The target is a bacterial DUF2513 domain-containing protein.

Target sequence: MKRDLDLVRKLLLYFEEKPDDRAEECPLIEEYSSLEIKYHLLLMDEAGLLRCEREVTSTGRTIYVLPMSLTWQGHEFLEAARNNEFWRRAKAIVCDKSGALSFEMLKSVLLHLAKESI

Starting nanobody, numbered sequentially along the chain: EVQLVESGGGLVQPGRSLTLSCAASGSIIDFVLSGWYRQAPGKQRELVAAIDSVGAYYADSVKGRFTISRDNAKNSIYLQMNSLRPEDTALYYCARRARAYPPERYWGQGTQVTVSS

Structure prediction before any mutation:
Amino acid sequence: MKRDLDLVRKLLLYFEEKPDDRAEECPLIEEYSSLEIKYHLLLMDEAGLLRCEREVTSTGRTIYVLPMSLTWQGHEFLEAARNNEFWRRAKAIVCDKSGALSFEMLKSVLLHLAKESI
Amino acid sequence: EVQLVESGGGLVQPGRSLTLSCAASGSIIDFVLSGWYRQAPGKQRELVAAIDSVGAYYADSVKGRFTISRDNAKNSIYLQMNSLRPEDTALYYCARRARAYPPERYWGQGTQVTVSS
Repeated sequence: MKRDLDLVRKLLLYFEEKPDDRAEECPLIEEYSSLEIKYHLLLMDEAGLLRCEREVTSTGRTIYVLPMSLTWQGHEFLEAARNNEFWRRAKAIVCDKSGALSFEMLKSVLLHLAKESI
Repeated sequence: EVQLVESGGGLVQPGRSLTLSCAASGSIIDFVLSGWYRQAPGKQRELVAAIDSVGAYYADSVKGRFTISRDNAKNSIYLQMNSLRPEDTALYYCARRARAYPPERYWGQGTQVTVSS
């Protein structure tokens, strides 16, 4: 399943707008299937953007996440991603290099762009 | 107060089937994640299956043999266990997580499943 950077941004906005930190099973985001959303929640937990409860196998592999709220790093990522120009530029850099690059690379590019604008 | 009450355990021969049930009683809670765990003697408790509003999730050791289901009207979850093996012998626990922060997990007392000739 391919990473969708715009879905990541929509999920960050969703969790910022939540009225409380109560756990949720799967946010509803228009135009996306629950499978796509669940896949991206796993990736965002892996990247440290969401505070989640995890269900892991006996071998330690995470098979399910129950998201609650943004982490501190999730908030910082969203602030950089909120700027449409930074978002456009960061997506172009990540997509041109490789469509399969990690959230770690995207996070790094956004934070770099934000630091340069201060 | 919420209590989880399990039933359906027992002694069965290899290859046979059992259905476990878990009913929640007491105050009504909105659950976001429900599942079955098992613990064999001398081993750590492990996830067997979980279910939420969008799907079911299984440990590799039980995929294709076990099916978790949920009946929200009865506030219950079930585990259908087919093609049982001696390795499935364990104390099986129902566990459910509330829509809360933190998402508190409630446990049943467990029901014994023993698979032997």

The structures and binding changes described here are computed predictions, not measurements.

Round 1 makes V32->R in the binder's CDR1, and predicted affinity decreases. V32 rests against the target's E25 and L66. An arginine might seem a good partner for E25, but the variant cannot be placed reliably on the target. A long, charged side chain probably fits poorly beside the leucine. The starting design remains the template.

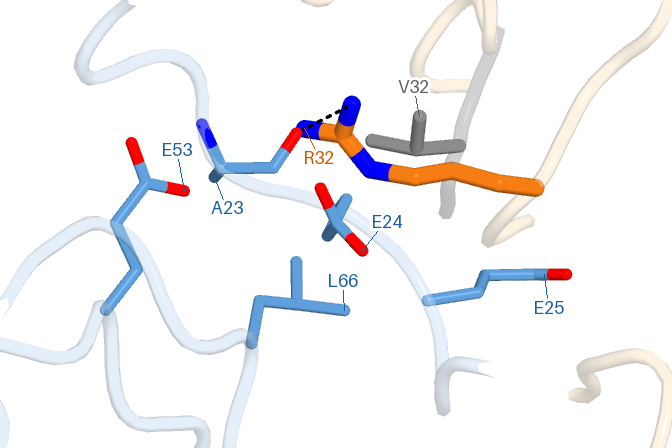
V32->R near target E25 and L66, with the old side chain in gray, the new one in orange and target residues in blue. Dashes in these pictures mark polar contacts in a single prediction; the text follows the consensus of the predictions, so the two can differ.

With D52->G in CDR2, round 2 increases predicted affinity sharply. D52 forms a salt bridge with target K38 and both hydrogen-bonds and packs with target Y64, whereas glycine only grazes target E25 and Y64. In exchange, the backbones of binder V54 and G55 gain hydrogen bonds to those two residues, respectively. Removing an acid near E25 may relieve repulsion and let the loop settle closer. This variant becomes the template.

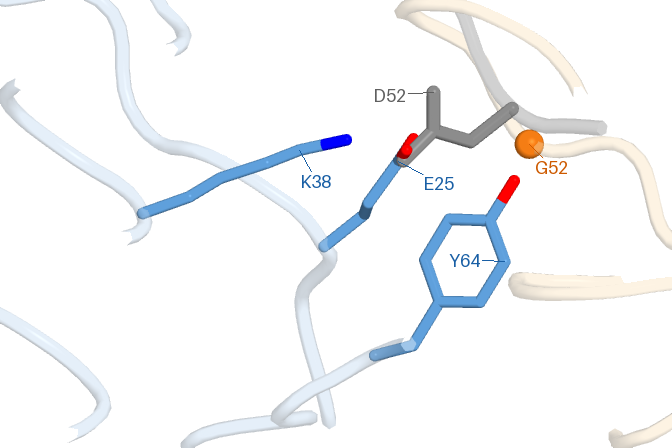
D52->G beside target E25, K38 and Y64.

Round 3 tries R99->Y in CDR3, and predicted affinity decreases steeply. R99 only brushes target residues R22 to E25, and the tyrosine variant has no dependable modelled position. Such light contacts do not explain so large a loss, though a positive charge may suit this acidic loop.

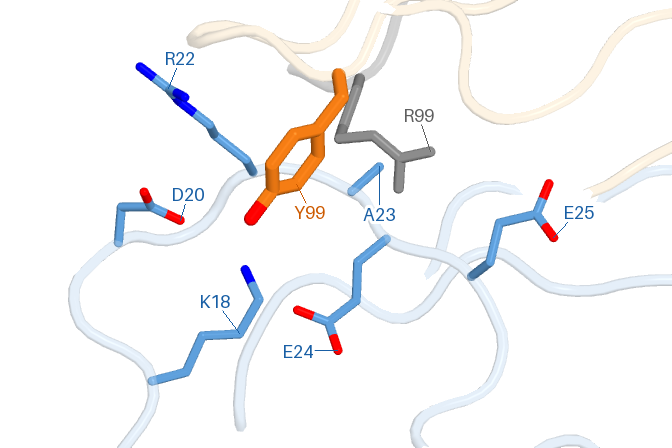
R99->Y with target R22, A23, E24 and E25.

In round 4, I51->L in CDR2 leaves predicted affinity about the same. Either side chain makes only glancing contact with target Y64, so swapping these similar hydrophobic residues seems to matter little. The template keeps I51.

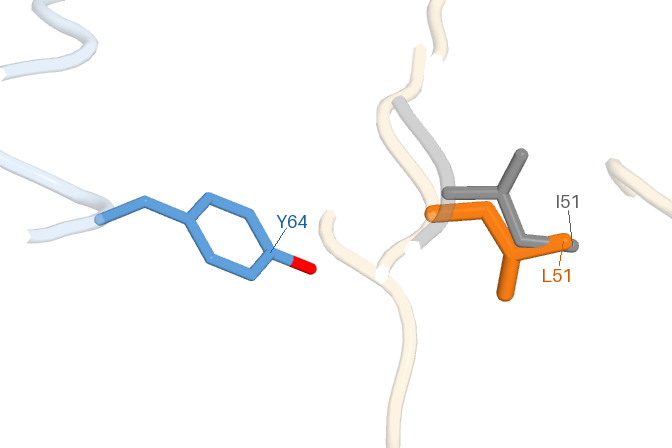
I51->L next to target Y64.

V32->W, in round 5, brings a large decrease in predicted affinity. The template's valine sits against target E24, E25 and L66, and no convincing complex emerges with tryptophan. Together with the arginine result, this suggests that the site has room only for a compact side chain.

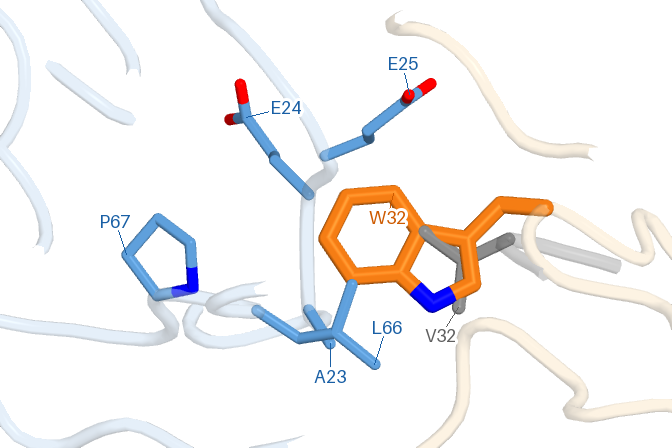
V32->W, overlaid on the template's pose, among target E24, E25 and L66.

Round 6 substitutes P102->A in CDR3, and predicted affinity decreases greatly. P102 hardly reaches target M68, so direct contact does not account for the result, and the variant's placement is uncertain. Proline restricts the backbone and may hold CDR3 in a shape that fits the target.

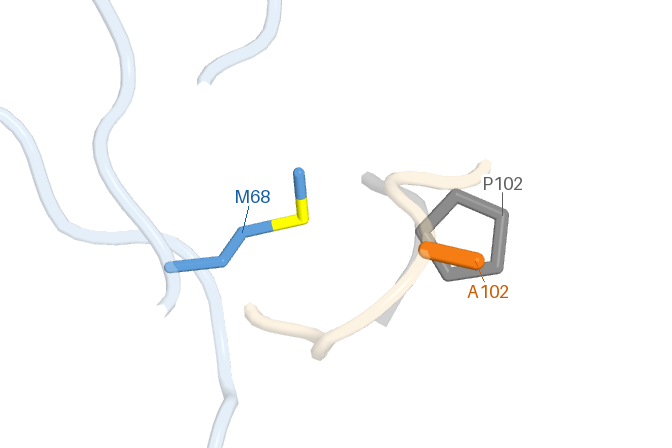
P102->A, overlaid on the template's pose, near target M68.

Round 7 changes the neighbouring proline, P103->N, and predicted affinity increases. P103 lies against target A23 and E53, while asparagine keeps only the E53 contact. The backbone hydrogen bond to target A23 passes from binder A100 to R99, and binder V32 trades target E25 for A23. Binder L47 also meets target E55. The gain plausibly comes from a freer loop reseating itself, and the substitution joins the template.

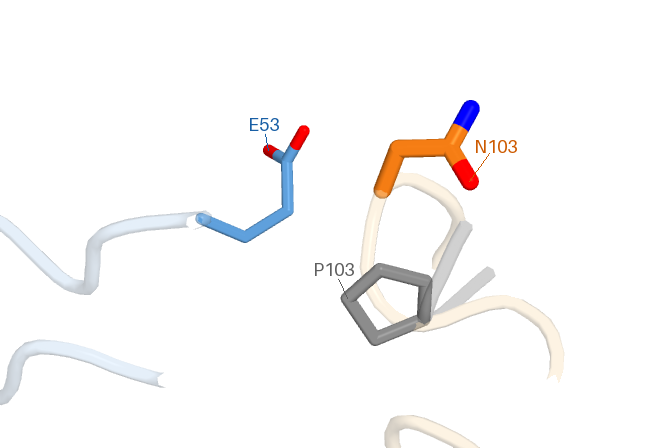
P103->N at target E53, with the earlier binder superposed on the new pose.

For R97->Y in CDR3, round 8 gives a large decrease in predicted affinity. R97 forms a salt bridge with target E55, hydrogen-bonds to the backbone of target R54 and leans on target L66. The variant yields no trustworthy binding geometry, probably because a neutral ring cannot replace arginine along this acidic strand.

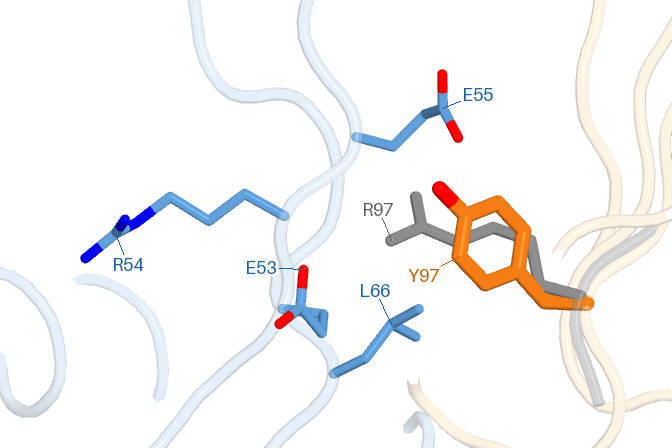
R97->Y, overlaid on the template's pose, facing target E53, R54, E55 and L66.

Round 9 introduces G52->L, and predicted affinity decreases. Leucine packs against target E25 and Y64, which glycine scarcely reaches, and binder Y57 and R99 gain contacts too. However, binder G55 loses its backbone hydrogen bond to target Y64, and binder A50 and V54 lose packing. Since glycine outperforms both aspartate and leucine, leaving this space empty appears to matter more than filling it.

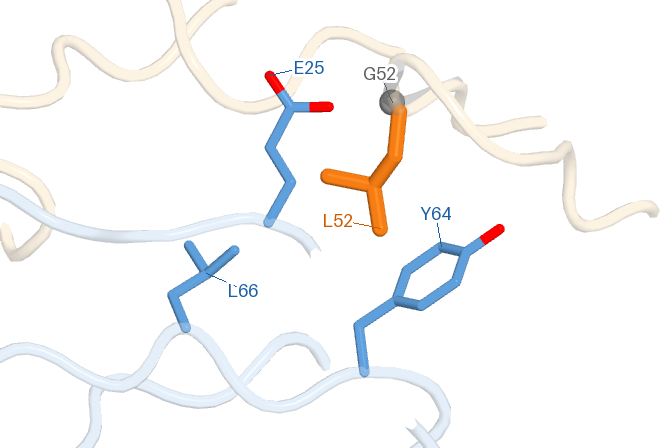
G52->L with target E25, Y64 and L66.

In round 10, R99->W decreases predicted affinity sharply. In this template R99 lies against target R22, despite their like charges, and makes both a backbone-to-backbone hydrogen bond and a further bond to the backbone of target A23. The variant cannot be positioned with confidence. A rigid indole may be unable to reproduce the flexible arginine's reach.

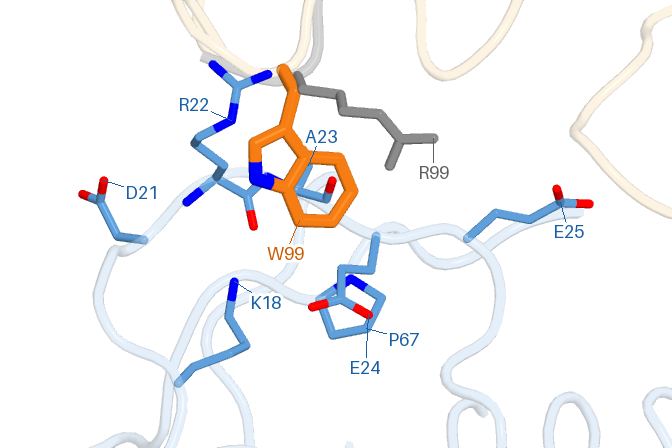
R99->W, overlaid on the template's pose, along target D21 to E25.

Round 11 tests Y57->I in CDR2, and predicted affinity decreases. Tyrosine contacts target T57 and I63, whereas isoleucine contacts I63 and Y64. Target Y64 meanwhile loses its packing with binder A50 and its hydrogen bond to the backbone of binder G55. The same two losses occur in round 9, which suggests that this arrangement is worth preserving.

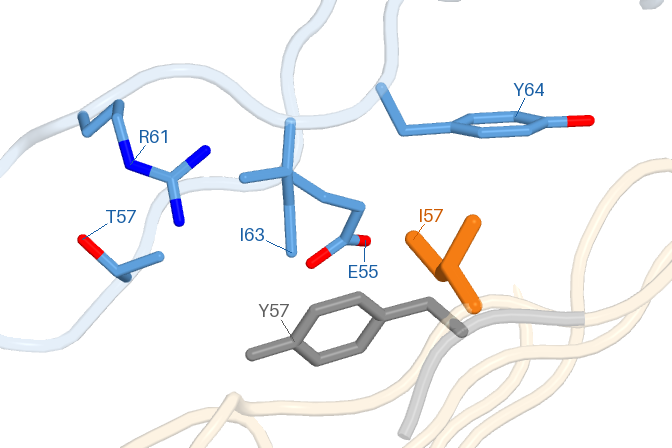
Y57->I near target T57, I63 and Y64.

R99->Y returns in round 12, now on the template carrying N103, and predicted affinity decreases, though less than in round 3. Tyrosine retains the packing against target R22 and the backbone pairing with target A23, but lacks arginine's additional hydrogen bond to A23. The salt bridge from binder D30 to target R22 also disappears. Either loss could contribute.

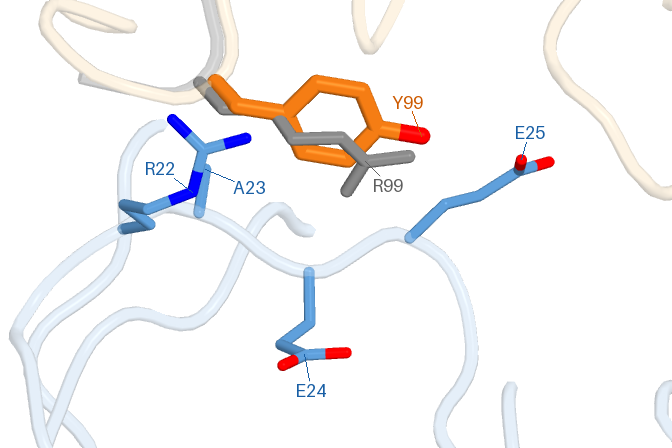
R99->Y alongside target R22, A23, E24 and E25.

Round 13 makes R99->F, and the decrease in predicted affinity is large. Phenylalanine has neither a charge nor a side-chain donor for the backbone of target A23, and its complex is too uncertain to interpret. Three different aromatic residues now fall short of arginine, so ring packing seems a poor replacement for its polar end.

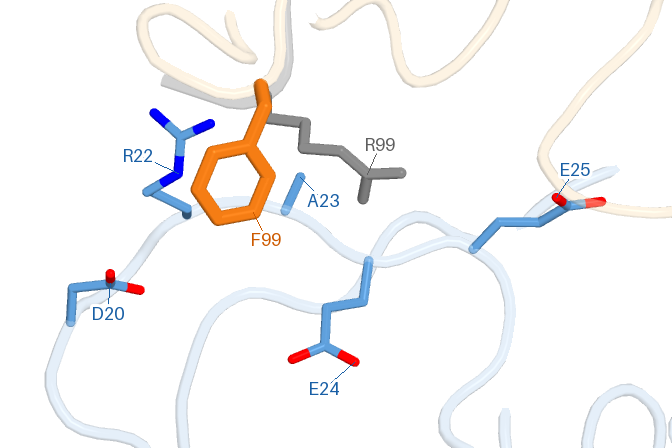
R99->F, overlaid on the template's pose, near target R22 to E25.

With G55->S in CDR2, predicted affinity increases in round 14. Glycine offers just a backbone hydrogen bond to target Y64. Serine keeps it, adds a backbone bond to target E25, and uses its hydroxyl to bond with target E25, K38 and Y64. This small polar group appears to suit the cluster well enough to outweigh the packing lost by binder V54 against target K38 and by binder R97 against target L66. S55 is carried into the template.

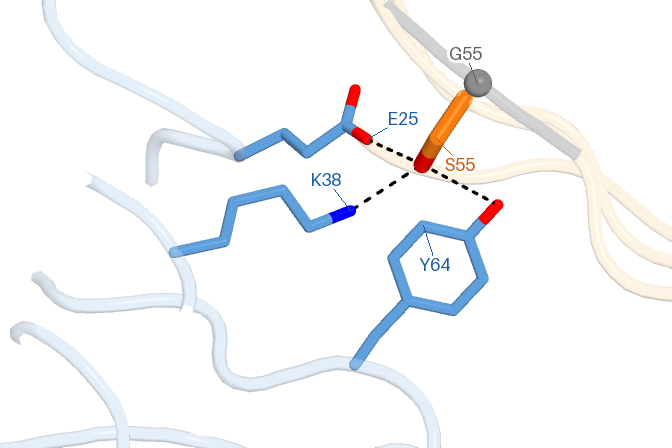
G55->S among target E25, K38 and Y64.

Round 15 tries R97->W, which greatly decreases predicted affinity. R97 here forms salt bridges with both target E53 and E55, besides bonding to the backbone of target R54. As with tyrosine, no reliable complex is found. Lost charge is a likely cause, although ring bulk may also play a part.

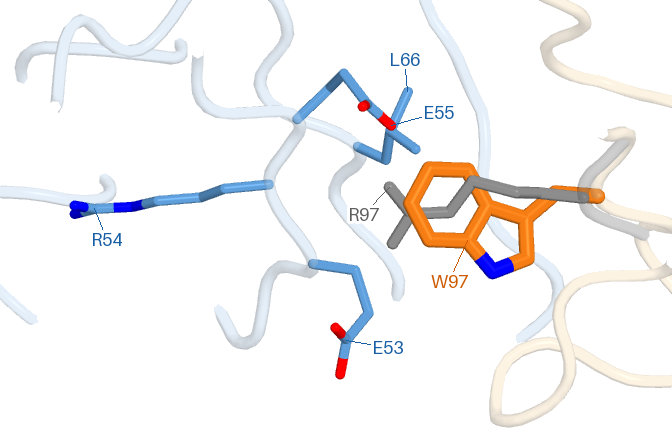
R97->W, overlaid on the template's pose, with target E53, R54, E55 and L66.

After N103->S in round 16, predicted affinity is essentially unchanged. Serine contacts target E53 just as asparagine does, and binder V54 loses its contact with target S34 at no evident cost. This fits the idea that round 7 benefits from removing proline more than from adding an amide. N103 stays in the template.

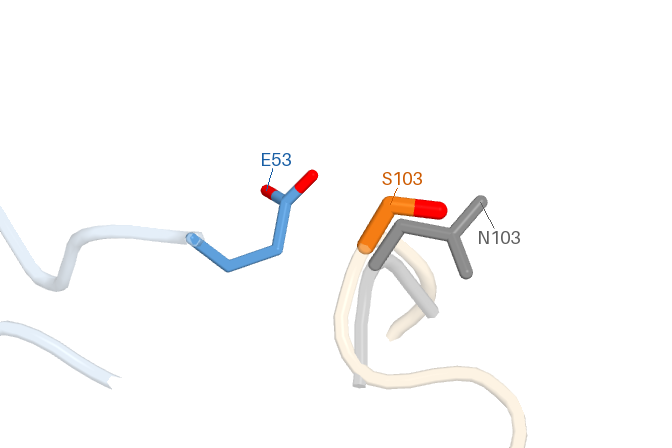
N103->S beside target E53.

Round 17 reverses a charge with R99->D, and predicted affinity decreases steeply. Arginine packs against target R22 and bonds to the backbone of target A23, while the variant's binding mode is unresolved. Aspartate is short, cannot donate a side-chain hydrogen bond and may be repelled by nearby acids such as target E24.

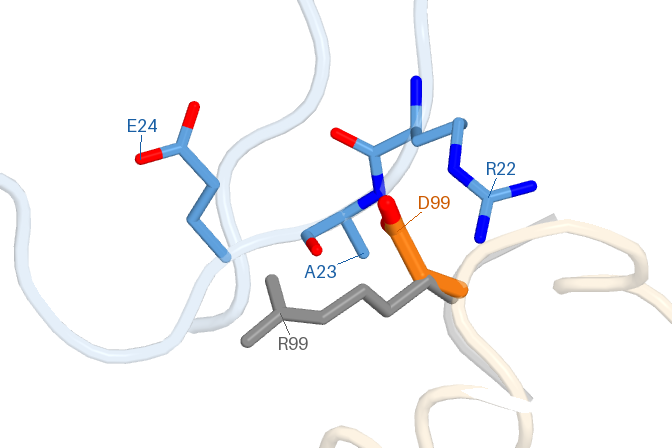
R99->D, overlaid on the template's pose, near target R22, A23 and E24.

The best design overall is the template from round 14, carrying D52->G/G55->S/P103->N. Its predicted affinity is much higher than the starting design's, and its interface is modelled with confidence.

Final sequence: EVQLVESGGGLVQPGRSLTLSCAASGSIIDFVLSGWYRQAPGKQRELVAAIGSVSAYYADSVKGRFTISRDNAKNSIYLQMNSLRPEDTALYYCARRARAYPNERYWGQGTQVTVSS

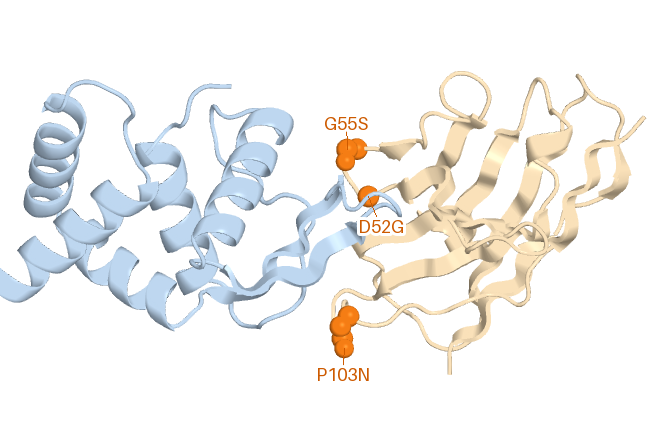
The whole final complex, with the target in pale blue, the binder in pale orange and the side chains changed by D52->G/G55->S/P103->N as orange spheres.

Against this target, the predictions favor a CDR2 that hydrogen-bonds closely with target E25, K38 and Y64. That means glycine at binder position 52, even at the price of a salt bridge, and a small hydroxyl side chain at 55. Tyrosine is preferred to isoleucine at binder position 57, over target T57 and I63. In CDR1, a compact hydrophobic residue at 32 suits the space beside target L66.

In CDR3, they favor arginine at 97, facing target E53 and E55, and at 99, along the backbone of target A23. Proline is worth keeping at binder position 102, whereas 103 does better with a small polar residue, asparagine or serine. Binder D30 pairs with target R22, and binder L33, Y37 and R105 gather around target E55, though no round tests these positions. The substitutions to avoid are large side chains at binder positions 32 and 52, aromatics at 97 and 99, and acids at 52 and 99.